A lysine in a loop, just past a short valine-rich strand, marks this site on an archaeal 6-pyruvoyl tetrahydropterin synthase. The binder is a 92-residue miniprotein. Every structure and binding effect described here is predicted, and none is measured.

Target sequence: MRLEINGWTSKITFSGTHIIPMHKKCGRLHGHDYAINTVIEGEIGKDGIIMDFISVKEFLRGIASELDHRVLIPKKDPRVTVVKDYVFYRLGDKEFKLPLCDCILLDIEVASAETLAEFVLRRLLQKVKFPKNVRRIEIGVDEGRGQGAWTGTDL

Starting binder: GDVVYDDEDNKVEAYLVLEGKKAKLKLKLKVKDEDIEVENYFDAETKKPYPLFLEFEADNGYEVELLVNVKYDKKTDEWVIKPKMKVHDKNQ

Folding the sequences together gives this model.
Amino acid sequence: MRLEINGWTSKITFSGTHIIPMHKKCGRLHGHDYAINTVIEGEIGKDGIIMDFISVKEFLRGIASELDHRVLIPKKDPRVTVVKDYVFYRLGDKEFKLPLCDCILLDIEVASAETLAEFVLRRLLQKVKFPKNVRRIEIGVDEGRGQGAWTGTDL
Amino acid sequence: GDVVYDDEDNKVEAYLVLEGKKAKLKLKLKVKDEDIEVENYFDAETKKPYPLFLEFEADNGYEVELLVNVKYDKKTDEWVIKPKMKVHDKNQ
Repeated sequence: MRLEINGWTSKITFSGTHIIPMHKKCGRLHGHDYAINTVIEGEIGKDGIIMDFISVKEFLRGIASELDHRVLIPKKDPRVTVVKDYVFYRLGDKEFKLPLCDCILLDIEVASAETLAEFVLRRLLQKVKFPKNVRRIEIGVDEGRGQGAWTGTDL
Repeated sequence: GDVVYDDEDNKVEAYLVLEGKKAKLKLKLKVKDEDIEVENYFDAETKKPYPLFLEFEADNGYEVELLVNVKYDKKTDEWVIKPKMKVHDKNQ
């Protein structure tokens, strides 16, 4: 049995700016509207539901709020240097100097849909407890409508 | 992570923490009377040298050129941090 949370219709969305290094188009500073989608797999419990997922929605909206209107900075990228209240991001012949307050430093190596999905899944598993009848969690991150990346784990 | 570079007015203290395949490099700079923190991550798994070069202006008006070479010493099984810092009054 599957429960699906669509991030677009559930308003689990954010506006973010990023760079994908060494990519032709995505190597320029640019932004997307993102949505965070969730799949919860498990068996129906005694109350006739897999789980109440209000707390999952609220947690994911919290993550979306933290990322919203930020430059998504992969702090694990060696080309990123934080100096006081600035982020330097050096990409070949280009240098970006960004106020730290406009950025969010993420525990990822590149700010792609794939690594954002993994980041969200890690945060979810650390903070939300799932009942025993839930056997799998999947997170999707869409970059605009029509494309996204998914990751998941068995419980 | 200990003091790696020091003179009377300017100092670099370096700290390295391994985090899986990555290492966190944290530098505490003294630039005349100003304290500045610098933070980077780099790939530690390959054990290849990691150079960091940075130019910036401190709040006190001094220009800072920072070059840090981080390399793995196979003989001691340790990471070695070699900083070089120039501090220049831009109005000279």

That lysine is the target's K84. The binder's fourth strand pairs with the target's backbone at V82 and K84, while its fifth lies against T81, V83, F88 and R90. Nearby, the target's K75, K76, P78 and E109 offer loop contacts. Each step makes one substitution in the parent, the best binder so far, and is judged against it.

Step 1. True or false: F42Y would boost the binder's predicted affinity for the target.

Result: False; predicted affinity goes down. The binder's F42, on strand 4, only grazes the target's P78. Tyrosine adds just a hydroxyl, yet the variant has no reliable placement on the target. So faint a contact does not explain the loss.

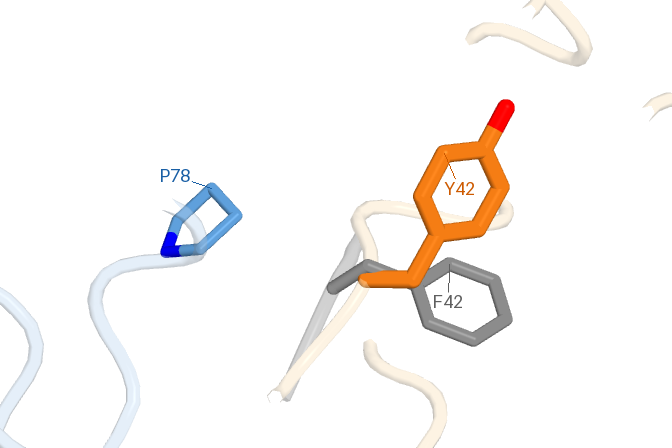
F42Y near the target's P78, with the old side chain in gray, the new one in orange and target residues in blue. These views use one predicted model apiece and draw its polar contacts as dashes; a bond that most other predictions lack is treated as absent in the text.

Step 2. Should F56H be a priority when choosing which binders to make?

Result: No; predicted binding falls. The binder's F56, on strand 5, rests against the target's V83. Histidine keeps that contact, and the binder's L54 now reaches V83 too. A smaller, more polar ring is probably a poorer partner for the hydrophobic valine.

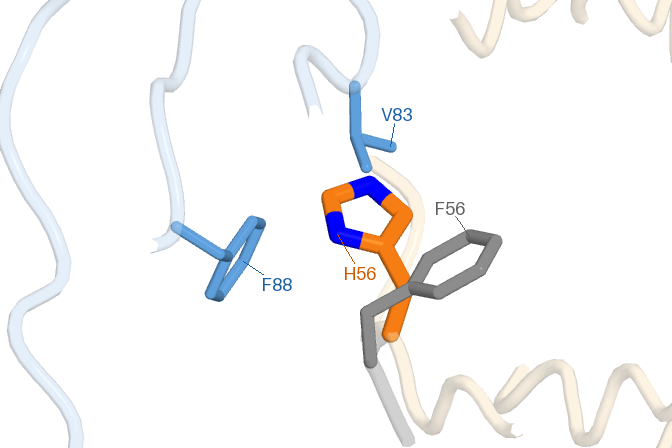
F56H with the target's V83 and F88.

Step 3. Does V38Q make the binder bind better in the model?

Result: No, it is predicted to bind far worse. The binder's V38 sits between the residues that pair strand 4 with the target, and presses on the target's V83. With glutamine, the docking becomes uncertain. A polar amide likely suits this greasy spot badly, and glutamine also favors strands less than valine does.

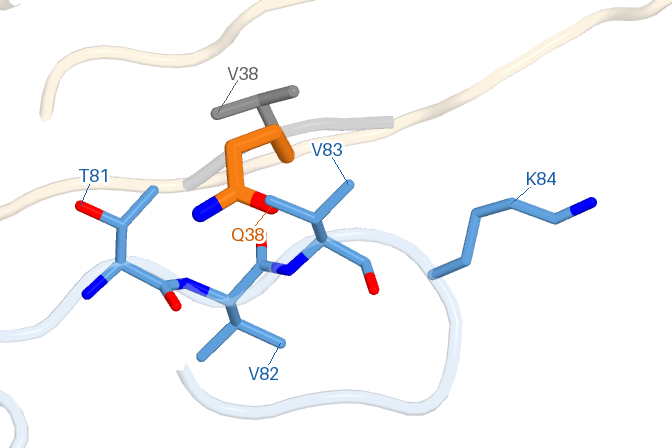
V38Q, with the variant laid onto the parent's pose, beside the target's T81, V82, V83 and K84.

Step 4. Does the I36W variant hold on to the target more tightly?

Result: Seemingly not; its predicted grip loosens. The binder's I36, on strand 4, lies against the target's K84, whose long carbon chain can accept a nonpolar neighbor. The tryptophan variant yields no trustworthy arrangement, perhaps because the large ring crowds the strand pairing.

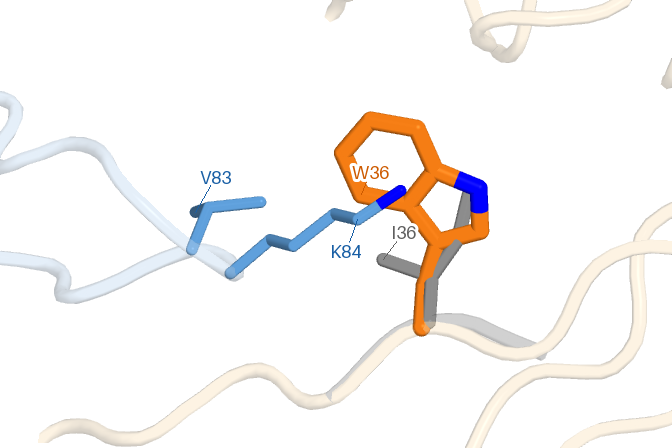
I36W with the target's V83 and K84.

Step 5. What is the call on D59Y: keep, cut or indifferent?

Result: Cut; predicted binding worsens sharply. The binder's D59 forms a salt bridge from a loop to the target's K84. With tyrosine, the model cannot settle on a complex. The substitution both removes a charge and adds a bulky ring, and this step alone cannot separate the two.

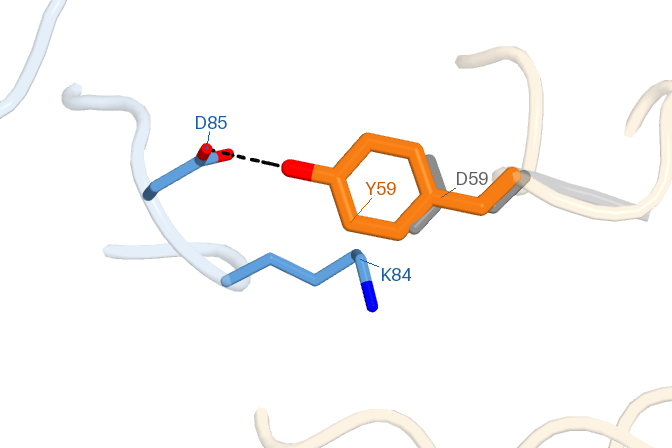
D59Y with the target's K84 and D85.

Step 6. Is it correct that Y41L outperforms the parent in predicted binding?

Result: Incorrect; it underperforms by a wide margin. The binder's Y41, on strand 4, lies against the target's K75 and K76, whereas the leucine variant has no dependable binding position. A broad aromatic face suits lysine side chains, and leucine probably cannot cover them as well.

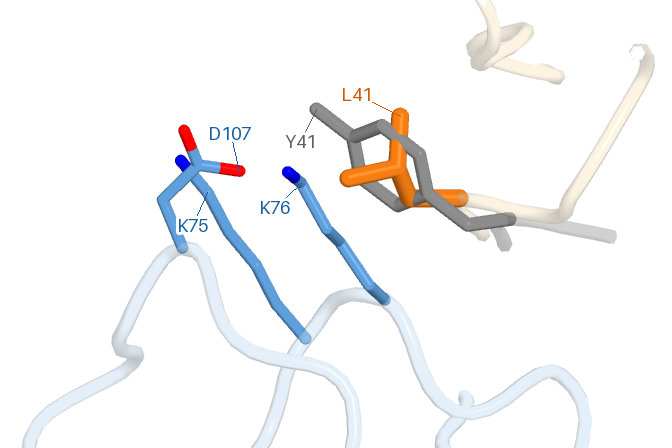
Y41L with the target's K75, K76 and D107.

Step 7. True or false: Y50H would raise the computed affinity.

Result: True, computed affinity goes up. The binder's Y50, on strand 5, leans on the target's P78 and hydrogen bonds to its backbone. Histidine gives up that bond and only brushes the proline, so the contacts do not account for the gain. Y50H enters the parent.

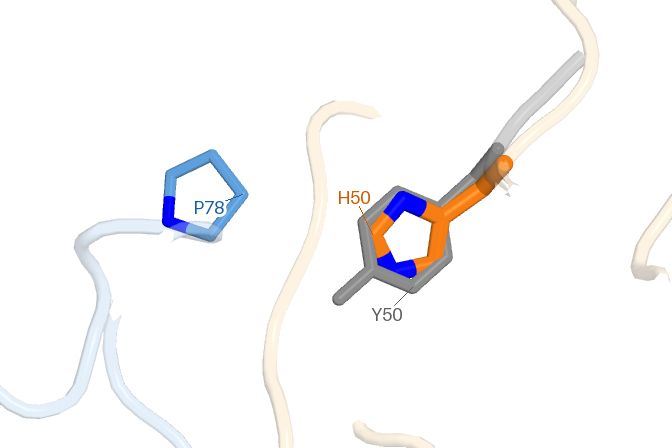
Y50H with the target's P78.

Step 8. Does D59E deserve priority among binders to make?

Result: Not particularly; predicted binding is about unchanged. Glutamate in the binder's loop keeps the salt bridge to the target's K84 and also lies along that lysine. It comes close to the target's negative D85 as well, so repulsion may cancel the added contact. The parent keeps D59.

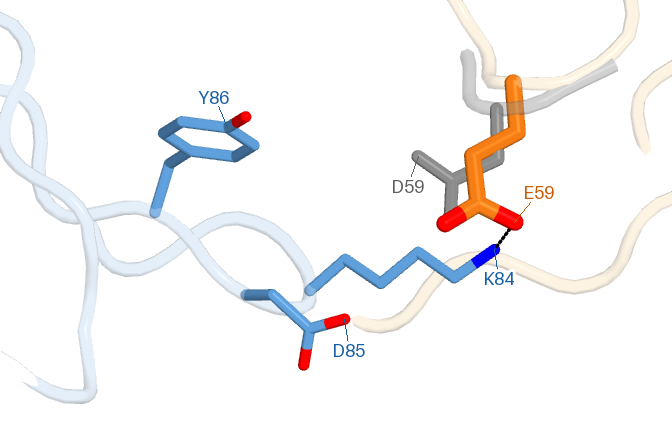
D59E with the target's K84, D85 and Y86.

Step 9. Does E55P improve modelled binding?

Result: Yes, modelled binding goes up. The binder's E55, on strand 5, skims the target's F88 and R90. Proline makes no lasting target contact, but the binder's D59 now settles against the target's K84. Proline restricts the backbone and may hold this region in a useful shape, an indirect effect. The parent now carries Y50H and E55P.

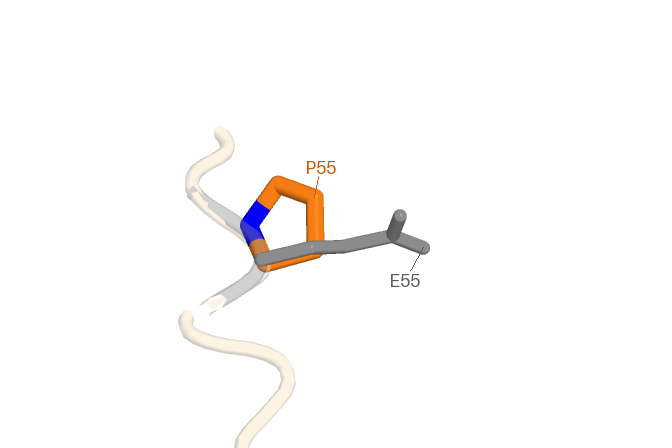
E55P, with no target residue near enough to draw.

Step 10. Does the D35P variant grip the target more tightly?

Result: Seemingly not; its predicted grip stays similar. Position 35, on the binder's strand 4, makes only glancing contact with the target's K84 as either aspartate or proline. Neither side chain appears to contribute much, and D35 stays.

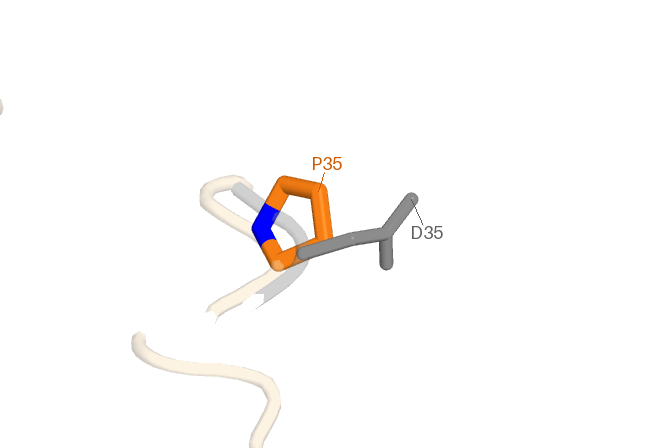
D35P, with no target residue close enough to show.

Step 11. Keep, cut or indifferent on E37Q?

Result: Indifferent; predicted binding is flat. The binder's E37, on strand 4, hydrogen bonds to the target's K84 backbone to backbone, which glutamine does equally well. A salt bridge from the binder's E19 to the target's K76 disappears at no evident cost. The parent is unchanged.

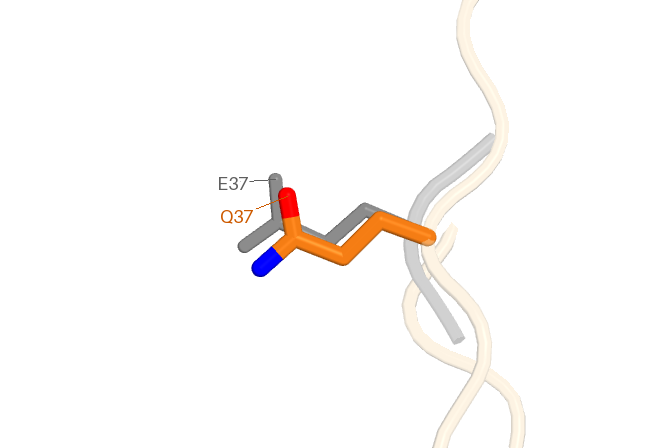
E37Q, with no target residue within drawing range.

Step 12. Is it correct that K22Y binds better than the parent in the model?

Result: Correct; it is predicted to outperform the parent. The binder's K22, on strand 3, touches the target's K76 and E109, hydrogen bonding to the K76 backbone and forming a salt bridge with E109. Tyrosine still touches both but trades those bonds for a hydrogen bond to E109. The binder's K21 takes over the salt bridge, while its E19 loses the one to K76.

The ring plausibly suits the lysine's carbon chain, with K21 preserving the charge pairing. K22Y joins Y50H and E55P in the parent.

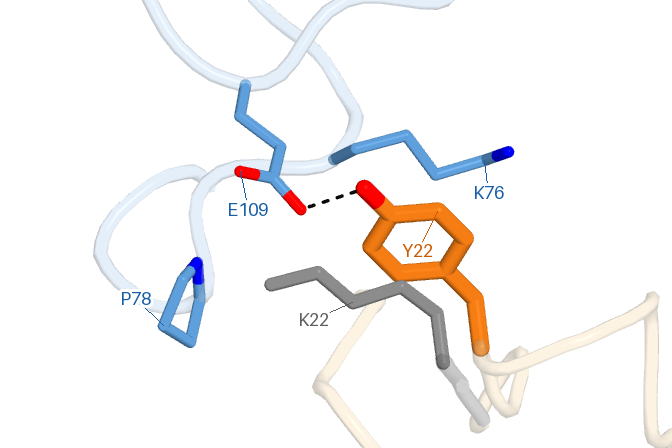
K22Y with the target's K76, P78 and E109.

Step 13. True or false: D59Q would strengthen predicted binding.

Result: False; predicted affinity stays level. Glutamine in the binder's loop still lies against the target's K84 and replaces the salt bridge with a hydrogen bond. The charge therefore seems dispensable, which suggests that tyrosine's trouble in step 5 is its size or shape. D59 remains.

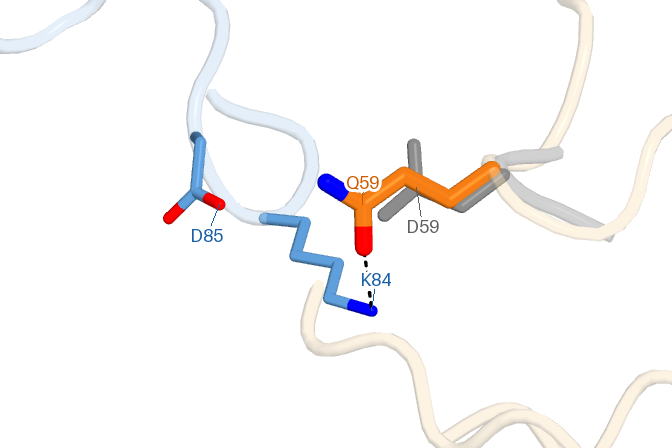
D59Q with the target's K84 and D85.

Step 14. On the present parent, is D59E worth prioritizing?

Result: There is no particular reason to; predicted binding hardly moves. The binder's D59 already touches the target's K84 and pairs with its charge. Glutamate does the same and again approaches the like-charged D85 of the target. It is not adopted.

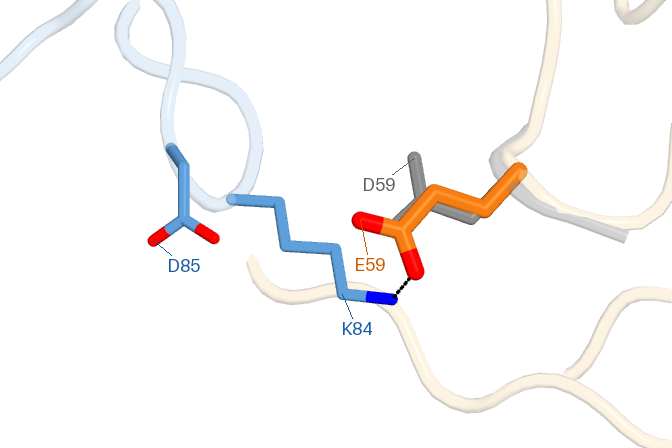
D59E on the later parent, with the target's K84 and D85.

Step 15. Does E39F make the modelled binding stronger?

Result: No, modelled binding stays about the same. The binder's E39, on strand 4, pairs through its backbone with the target's V82. Phenylalanine preserves that bond and adds hydrophobic contact with the target's V82 and L105. Why this brings no gain is unclear, and E39 stays.

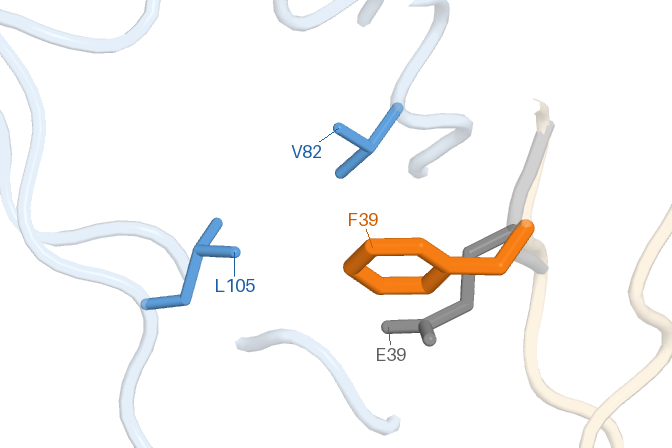
E39F with the target's V82 and L105.

Step 16. Does the V38I variant hold the target more firmly?

Result: Seemingly not; the predicted hold is similar. Isoleucine on the binder's strand 4 meets the target's V83 just as valine does. Both are branched and hydrophobic, unlike the glutamine of step 3, so that character seems to matter more than an extra carbon. The parent keeps V38.

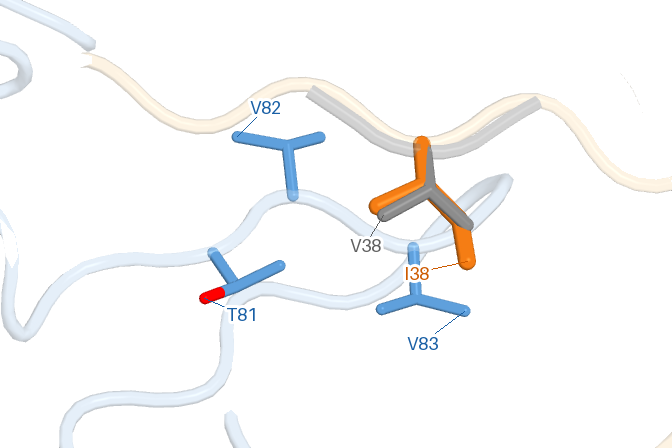
V38I with the target's T81, V82 and V83.

Step 17. What is the call on Y22Q: keep, cut or indifferent?

Result: Cut; predicted binding worsens. Glutamine on the binder's strand 3 still touches the target's K76, but loses tyrosine's packing and hydrogen bond with the target's E109. The salt bridge from the binder's K21 to E109 goes too. This suggests that tyrosine's value lies partly in engaging both target residues while K21 pairs with the glutamate.

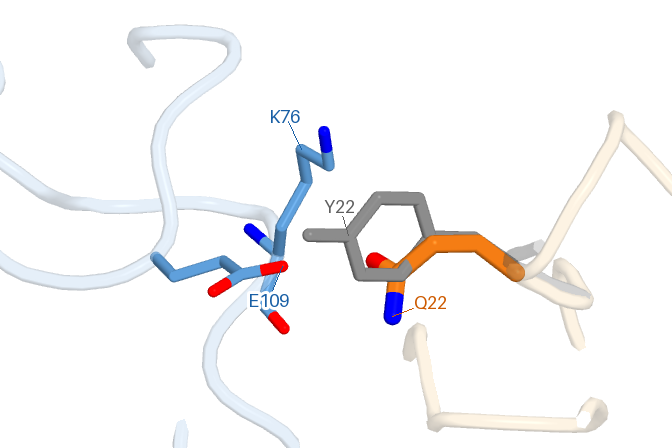
Y22Q with the target's K76 and E109.

Step 18. Is it correct that E78K beats the parent in predicted binding?

Result: Incorrect; predicted performance is on par. The binder's position 78 lies on strand 7 and makes no persistent target contact as glutamate or lysine. Reversing a charge away from the interface appears to matter little, and the substitution is left out.

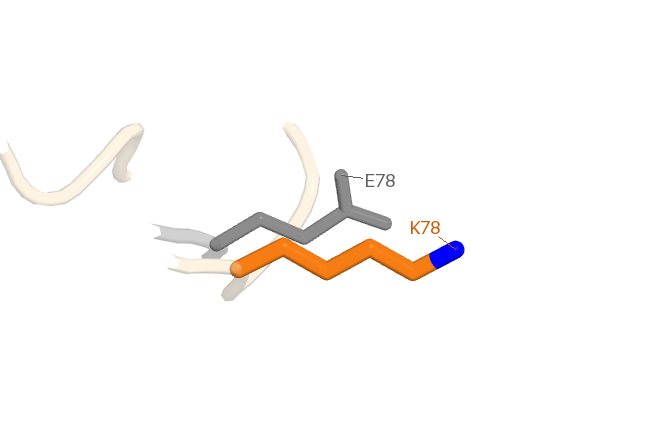
The binder's E78K, with no target residue near enough to appear.

The best design overall carries K22Y, Y50H and E55P. It is predicted to bind far better than the starting binder, with a confidently modelled interface.

Final binder: GDVVYDDEDNKVEAYLVLEGKYAKLKLKLKVKDEDIEVENYFDAETKKPHPLFLPFEADNGYEVELLVNVKYDKKTDEWVIKPKMKVHDKNQ

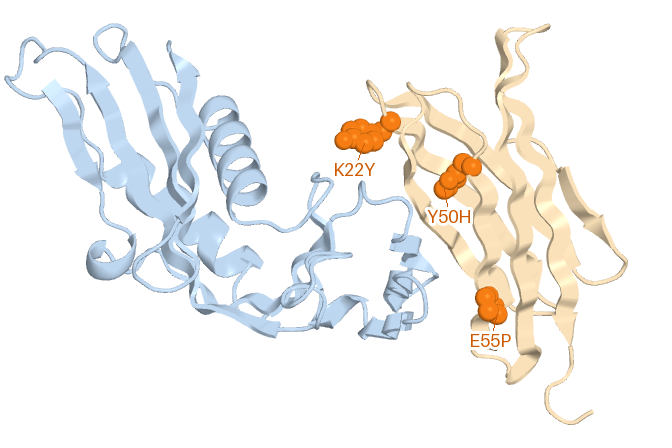
The whole final complex, with the target in pale blue, the binder in pale orange and the side chains that differ from the start as orange spheres.

The predictions favor a binder that pairs with this target's exposed strand and covers its hydrophobic side chains. Binder positions 37 and 39 supply backbone bonds to the target's K84 and V82, and tolerate the side chains tried. The binder's N40 hydrogen bonds to the target's P78, V80 and T81, its E34 and F53 engage K84 and R90, and its L54 covers T81, F88 and R90, though none of these four is varied. Over the target's V83, the model prefers valine or isoleucine at binder position 38 and phenylalanine at 56.

At the target's loops, the predictions favor tyrosine at binder position 41 against K75 and K76, and tyrosine at 22 against K76 and E109, with the binder's K21 alongside. Position 59 suits a modest polar partner for the target's K84, whether aspartate, glutamate or glutamine. Histidine at 50, proline at 55 and phenylalanine at 42 are favored for reasons their direct contacts do not reveal. The changes to avoid, by these predictions, are polar side chains over the target's V83, bulky rings at binder positions 36 and 59 beside K84, and swapping the tyrosines at 22 and 41 for smaller residues such as glutamine or leucine.